# Nanobody variants against an Acidobacteriota STAS domain

The target is a STAS domain-containing protein from unclassified Acidobacteriota. All structures and binding effects here are computed, not measured.

Target sequence: MTNIGIKERRVEGVTILDADGQGRICLRFGASTVPLPKAVQSLLEEGQNHILLNLAGVTYIDADGLLELVSTWITLNENGGQIKVVHLTPKLRELMANTKVLTLFEVYENESQAVDSFGNCTFATAQ

Starting nanobody, numbered sequentially along its chain: EVQLVESGGGTVQPGGSLRLSCEVSGTTWEILIMGWDRQAPGKQRELVATISSNGRIMYADSVKGRFAISRDKDKNTVYLEMNNLKPEDTAVYYCDVHEFSRDGTLLWHSWGQGTQVTVSS

This is the structural model for those sequences.
Amino acid sequence: MTNIGIKERRVEGVTILDADGQGRICLRFGASTVPLPKAVQSLLEEGQNHILLNLAGVTYIDADGLLELVSTWITLNENGGQIKVVHLTPKLRELMANTKVLTLFEVYENESQAVDSFGNCTFATAQ
Amino acid sequence: EVQLVESGGGTVQPGGSLRLSCEVSGTTWEILIMGWDRQAPGKQRELVATISSNGRIMYADSVKGRFAISRDKDKNTVYLEMNNLKPEDTAVYYCDVHEFSRDGTLLWHSWGQGTQVTVSS
């Protein structure tokens, strides 16, 4: 089984995207559903601009997946949003560091800390 | 088109300091990541420091606390302040940049000649 699902949930104004799968996992799997950059664009259009990506279930990302992460970061950064990461596995951290993509992301060890890191910006009315 | 001009290298004694700079011109898209790699004789090229367009910074463990990266966004210039230099810091230092193209491709530019840093007694 090589497909991964992304499940959305909300905690204190933060949209959490849980990436979960088995075996080798590519973020672009589920293109039959929605690629990550398009999902985030839709969330932005709904007013959700604080995104937490939970990668606990992801041990490998291919080149297209890395581009999707970068594209997602750019989309949020250009539109007043933020994306952060929780539960980065050691293998994935090494891959992202070697490609320098890790420079773009704040990474947290636990979800509560990550959610709190968005601070009171849930009250920021960037209207 | 894109040009990377590294400068500031030289020869110093152990414990000395140097400041490298890299001027970047000719880019078409937003520069997302700027940074420094180095390559010592007979070794693989390794990351030294990176800074993102919104100011996030990463350092290699071997230089943390001794080196400081910074960026002047107005001039597309990245700097590396190197303090408490050690013989193992001897290497050619290369500037690099990553920009995002309109078609969604990450473009890596690392075409400068590099600047030599030599730490010897």

The nanobody sits on a mostly helical surface. It surrounds target Lys100 with Ile33, Leu47, Thr50 and His98, while Asp37 and Asp96 supply salt bridges. CDR2 lies along target Leu102 to Glu106 and reaches Trp73. Binder Leu32, Phe100 and Leu106 cover target Val70 and Ile74. In each variant, the parent is the best design so far.

## 1. I33H/R56N

Ile33 in CDR1 rests against target Lys100 and Leu104. Arg56 in CDR2 hydrogen-bonds to the target backbone at Thr103 and Phe105. The pair is predicted to hurt binding badly, and the parent stays.

No reliable pose emerges. Histidine may be too polar here and asparagine too short, but their effects cannot be separated.

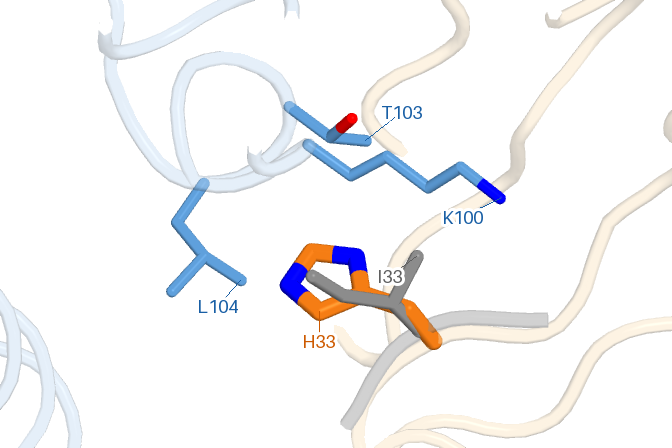
I33H laid onto the parent's pose near target Lys100, Thr103 and Leu104, with the old side chain gray, the new one orange and target residues blue. In every panel, a dashed line is a polar contact in that particular model; the discussion ignores those that don't recur across predictions.

## 2. S52R/L106V

Ser52 in CDR2 grazes target Thr103 and Leu104, while Leu106 in CDR3 contacts target Val70. The model says these mutations greatly weaken the interface, so neither is kept.

The nanobody cannot be placed with confidence. Arginine may crowd a tight site, and valine may reach the target helix less well.

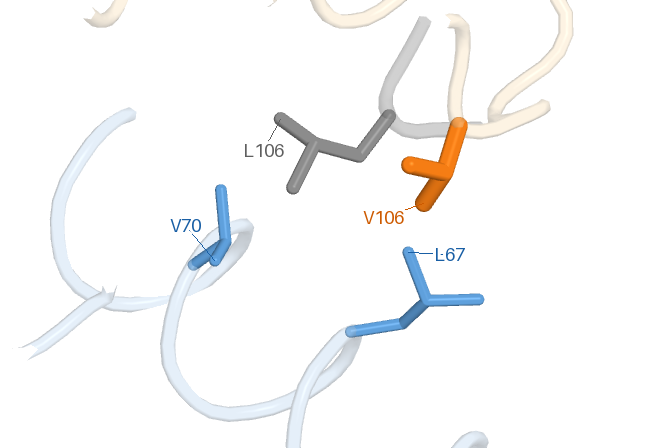
L106V laid onto the parent's pose beside target Leu67 and Val70.

## 3. L32F/I51N/F100Y

Leu32 in CDR1 touches target Ile74, Ile51 in CDR2 skims target Thr103, and Phe100 in CDR3 covers target Val70 and Ile74. For this variant, predicted affinity declines, and the parent stands.

Tyr100 keeps the helix contacts, but Phe32 and Asn51 find no lasting partner. Binder Thr50 also loses its hydrogen bond to target Thr103, suggesting that CDR2 sits less well.

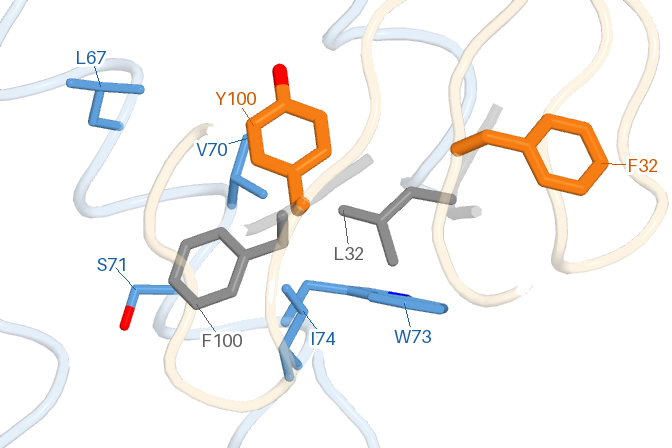
F100Y and L32F with target Val70, Trp73 and Ile74.

## 4. H98V/W108A

In CDR3, His98 lies against target Lys100, while Trp108 has no consistent target contact. Together the mutations are expected to help binding, and this variant becomes the parent.

Val98 still meets the lysine, and Ala108 stays off the target. Binder Leu107 gains contact with target Val70, and binder His109 with target Lys100. The smaller side chains may let CDR3 settle closer, though neither can be credited alone.

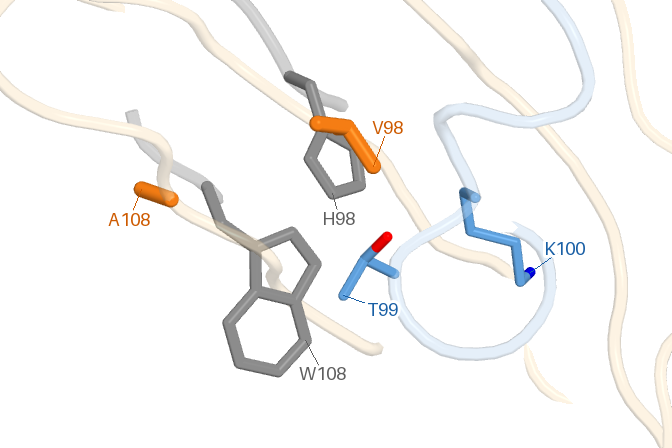
H98V and W108A with target Thr99 and Lys100.

## 5. R56K/V98A

Binder Arg56 bonds to the backbone of target Thr103 and Phe105, and binder Val98 touches target Lys100. The modelled interface is much weaker with this pair, which is dropped.

Lys56 preserves the backbone bonds, but Ala98 loses the target lysine and binder Leu107 leaves target Val70. Lost nonpolar packing plausibly outweighs new links from binder Arg102 and His109 to target Glu78 and Thr99, respectively, although R56K may carry its own cost.

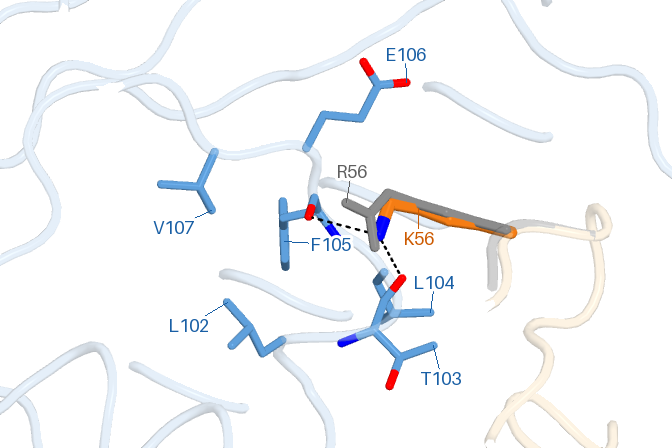
R56K beside target Thr103, Phe105 and Glu106.

## 6. M58N/H109S

Met58 in CDR2 lies across target Leu102 and Thr103, and His109 in CDR3 flanks target Lys100. Computed affinity falls for this variant, leaving the parent in place.

Asn58 only brushes target Thr103, and Ser109 makes no stable contact. Both shorter side chains appear to give up useful packing, which a salt bridge from binder Arg102 to target Glu78 does not offset.

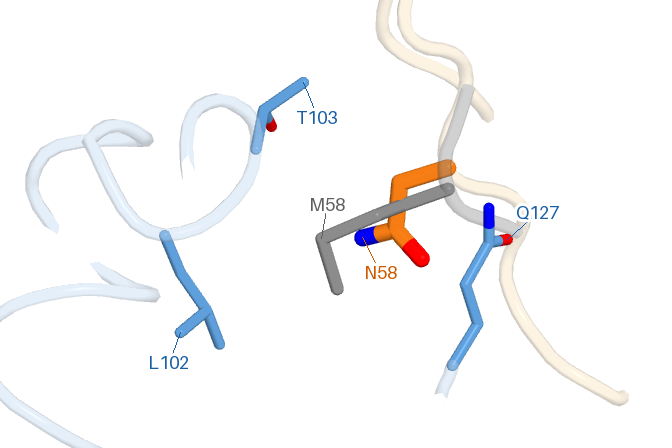
M58N with target Leu102 and Thr103.

## 7. M58E/L107F

Binder Met58 contacts target Leu102 and Thr103, while Leu107 in CDR3 nestles among target Leu66, Leu67 and Val70. These mutations are predicted to hurt binding and are not carried forward.

Glu58 scarcely reaches target Thr103, and Phe107 retains only target Leu67. Glutamate is probably a poor substitute for methionine's nonpolar surface, and a flat ring may fit the helix less well than leucine.

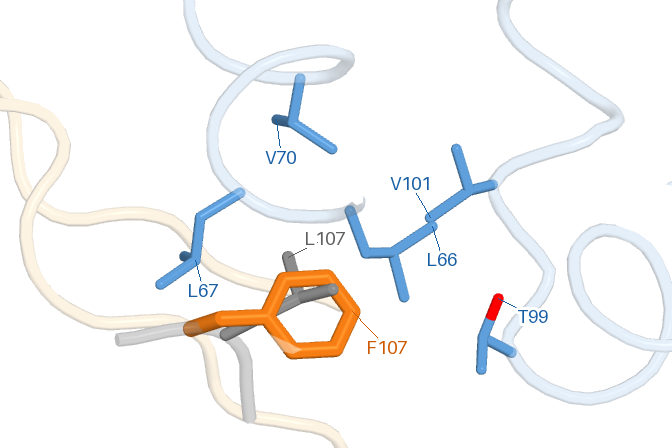
L107F with target Leu66, Leu67 and Val70.

## 8. I33F/L107R

In the parent, Ile33 touches target Lys100, Thr103 and Leu104, and Leu107 meets target Leu66, Leu67 and Val70. The model says the pair weakens the interface severely, so the parent stays.

There is no trustworthy pose to inspect. A bulky ring at the center of the interface, or a charge on the hydrophobic patch, could be responsible.

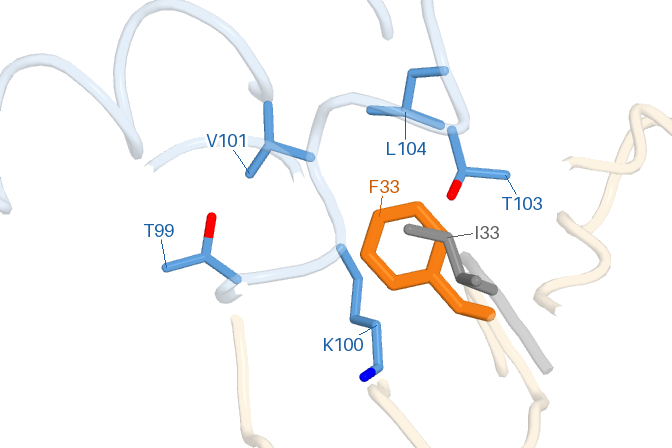
I33F with target Lys100, Thr103 and Leu104.

## 9. S52A/I57K/T105V

In CDR2, Ser52 lightly touches target Thr103 and Leu104, and Ile57 has no regular partner. Thr105 in CDR3 grazes target Leu67. For this variant, predicted affinity improves, and all three mutations enter the parent.

Val105 now sits against target Leu67, and the salt bridge from binder Arg102 to target Glu78 forms. Ala52 remains a marginal contact, with Lys57 off the target. Trading threonine's hydroxyl for a methyl likely suits the neighboring leucine, though that change is not tested alone.

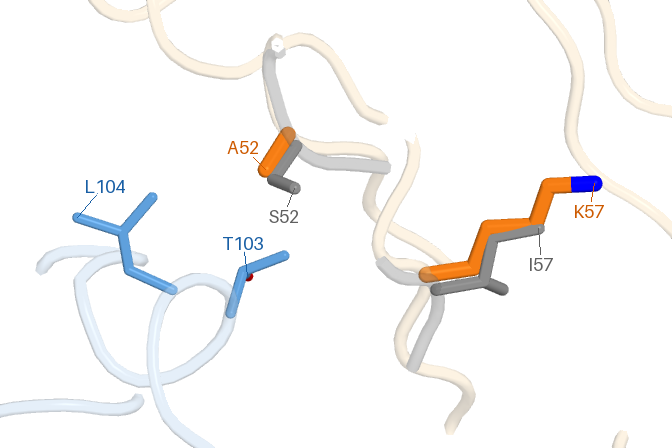
S52A and I57K with target Thr103 and Leu104.

## 10. S53I/D96S

Ser53 in CDR2 just reaches target Trp73, while Asp96 in CDR3 forms a salt bridge with target Lys100. The combination is expected to help binding and becomes the parent.

Ile53 lies against the tryptophan ring. Ser96 gives up the salt bridge, but binder His109 gains a hydrogen bond to the lysine and Thr50 packs against it. Added hydrophobic contact may drive the gain, with binder Asp37 still balancing the lysine's charge.

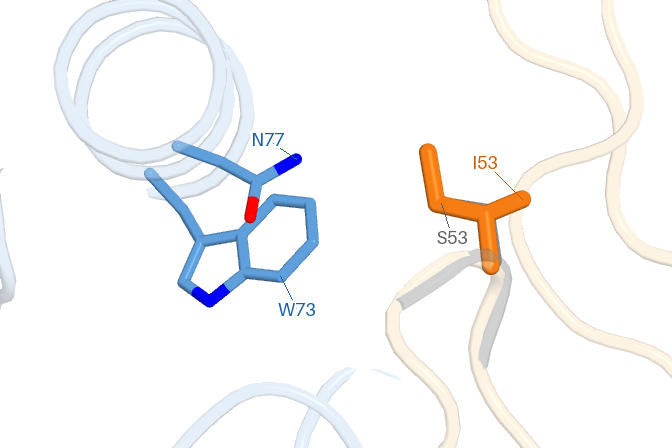
S53I with target Trp73 and Asn77.

## 11. T50I/I53L

In CDR2, Thr50 contacts target Lys100 and hydrogen-bonds to target Thr103, while Ile53 rests on target Trp73. The model finds a far weaker interface, and both mutations are discarded.

No dependable pose results. Isoleucine lacks threonine's hydroxyl, making a lost hydrogen bond a likely cost, but leucine's different branching at 53 may also matter.

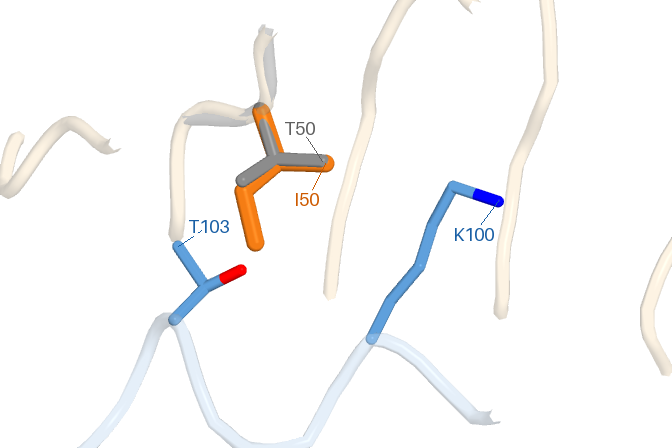
T50I laid onto the parent's pose beside target Lys100 and Thr103.

## 12. N54M/R56W/R102S

Asn54 in CDR2 touches target Trp73, and nearby Arg56 bonds to the target backbone at Thr103 and Phe105. Arg102 in CDR3 pairs with target Glu78. Computed affinity drops sharply for this variant, so the parent is retained.

The binding mode is uncertain. Tryptophan probably cannot reproduce arginine's backbone bonds, and serine cannot form the salt bridge, but each mutation's share is unknown.

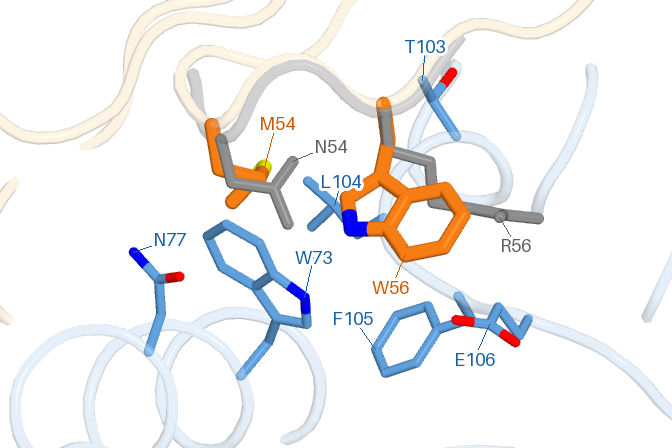
R56W and N54M laid onto the parent's pose near target Trp73, Thr103 and Phe105.

## 13. V98Y/F100I/R102I

All three sit in CDR3: Val98 meets target Lys100, Phe100 covers target Val70 and Ile74, and Arg102 pairs with target Glu78. The set is predicted to hurt binding greatly and is not kept.

Tyr98 contacts target Thr99 and Val101 instead of the lysine, and Ile100 trades target Val70 for Leu67. Ile102 loses the salt bridge, while binder Glu30 comes near target Glu78. Disturbed packing and charge repulsion may both contribute.

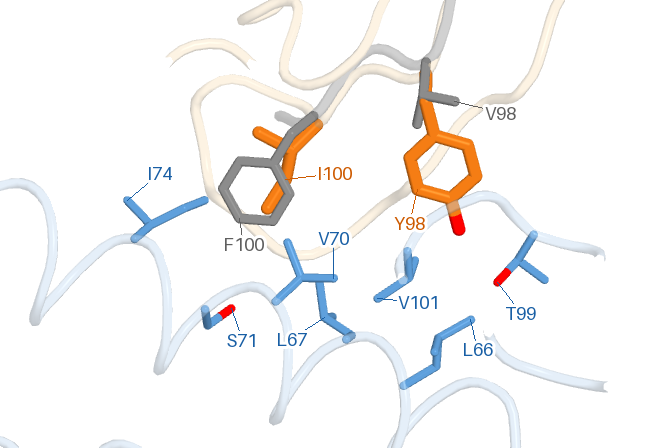
F100I and V98Y with target Leu67, Val70, Ile74, Thr99 and Val101.

## 14. I53F/F100Y

Binder Ile53 leans on target Trp73, and binder Phe100 spans target Val70 and Ile74. The model says this pair weakens the interface by a wide margin, and the parent holds.

Phe53 keeps the tryptophan contact, but Tyr100 loses target Ile74. Binder Leu32 leaves target Trp73 and Ile74, and binder Leu107 leaves target Leu66. The added bulk may lift neighboring side chains off the helix.

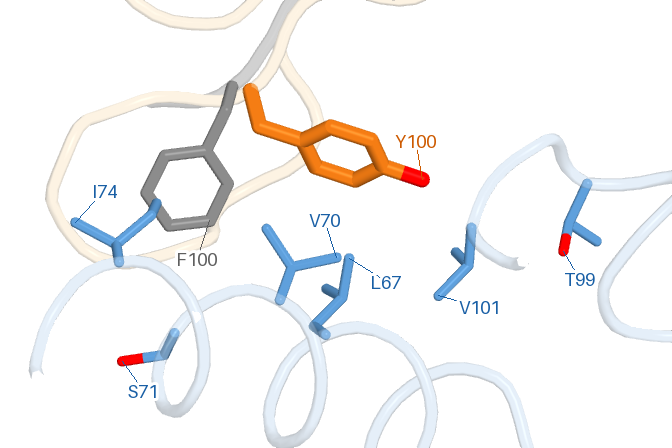
F100Y with target Val70, Ser71 and Ile74.

## 15. A52K/H109Q

Binder Ala52 skims target Thr103 and Leu104, while binder His109 lies against target Lys100 and hydrogen-bonds to it. For this variant, predicted affinity declines steeply, and neither mutation is adopted.

The pose shifts, with Lys52 reaching target Trp73. Gln109 still touches target Lys100, but binder Ile33, Asp37 and Leu47 lose it, and binder Arg56 approaches the like charge of target Lys84. As with S52R, a long cationic side chain may not fit at 52.

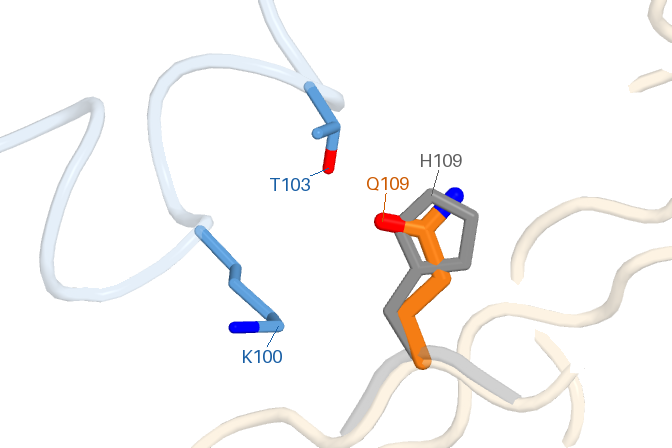
H109Q near target Lys100 and Thr103, with the parent laid onto the new pose.

## Final design

The best design overall is variant 10, carrying S52A/S53I/I57K/D96S/H98V/T105V/W108A. It is predicted to bind far better than the start, with a confidently modelled interface.

Final sequence: EVQLVESGGGTVQPGGSLRLSCEVSGTTWEILIMGWDRQAPGKQRELVATIAINGRKMYADSVKGRFAISRDKDKNTVYLEMNNLKPEDTAVYYCSVVEFSRDGVLLAHSWGQGTQVTVSS

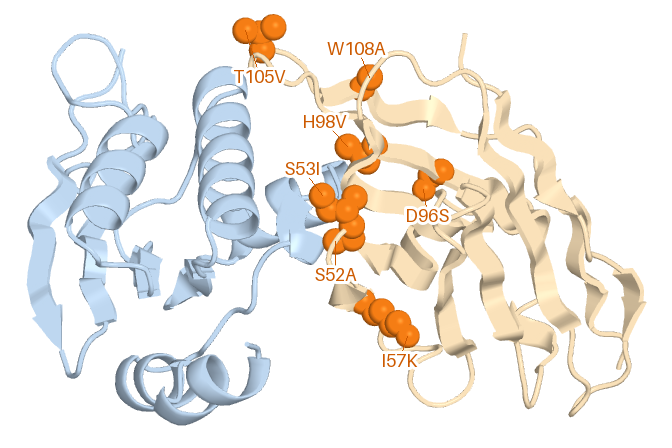
The final complex, with the target pale blue, the binder pale orange and side chains that differ from the start as orange spheres.

## What this target wants from a binder

The predictions favor enclosing target Lys100, with binder Asp37 pairing its charge, His109 supplying a hydrogen bond, and Ile33, Leu47 and Val98 lining its side chain. The acid at binder position 96 appears dispensable, at least alongside S53I.

Along target Leu102 to Glu106, they favor binder Thr50 and Arg56 for hydrogen bonds, Met58 for nonpolar reach, and a small residue at 52. The target helix from Leu66 to Ile74 is best matched by hydrophobic binder residues: Leu32, Ile53, Phe100, Val105 and Leu107. Binder Arg102 complements target Glu78, although that bridge also appears in poorer variants.

Because mutations come in groups, the cautions are inferences. The predictions disfavor binders with rings at 33, long cationic residues at 52, shorter polar residues at 58, alanine or tyrosine at 98, or replacements for Thr50, Arg56, Phe100, Leu107 and His109.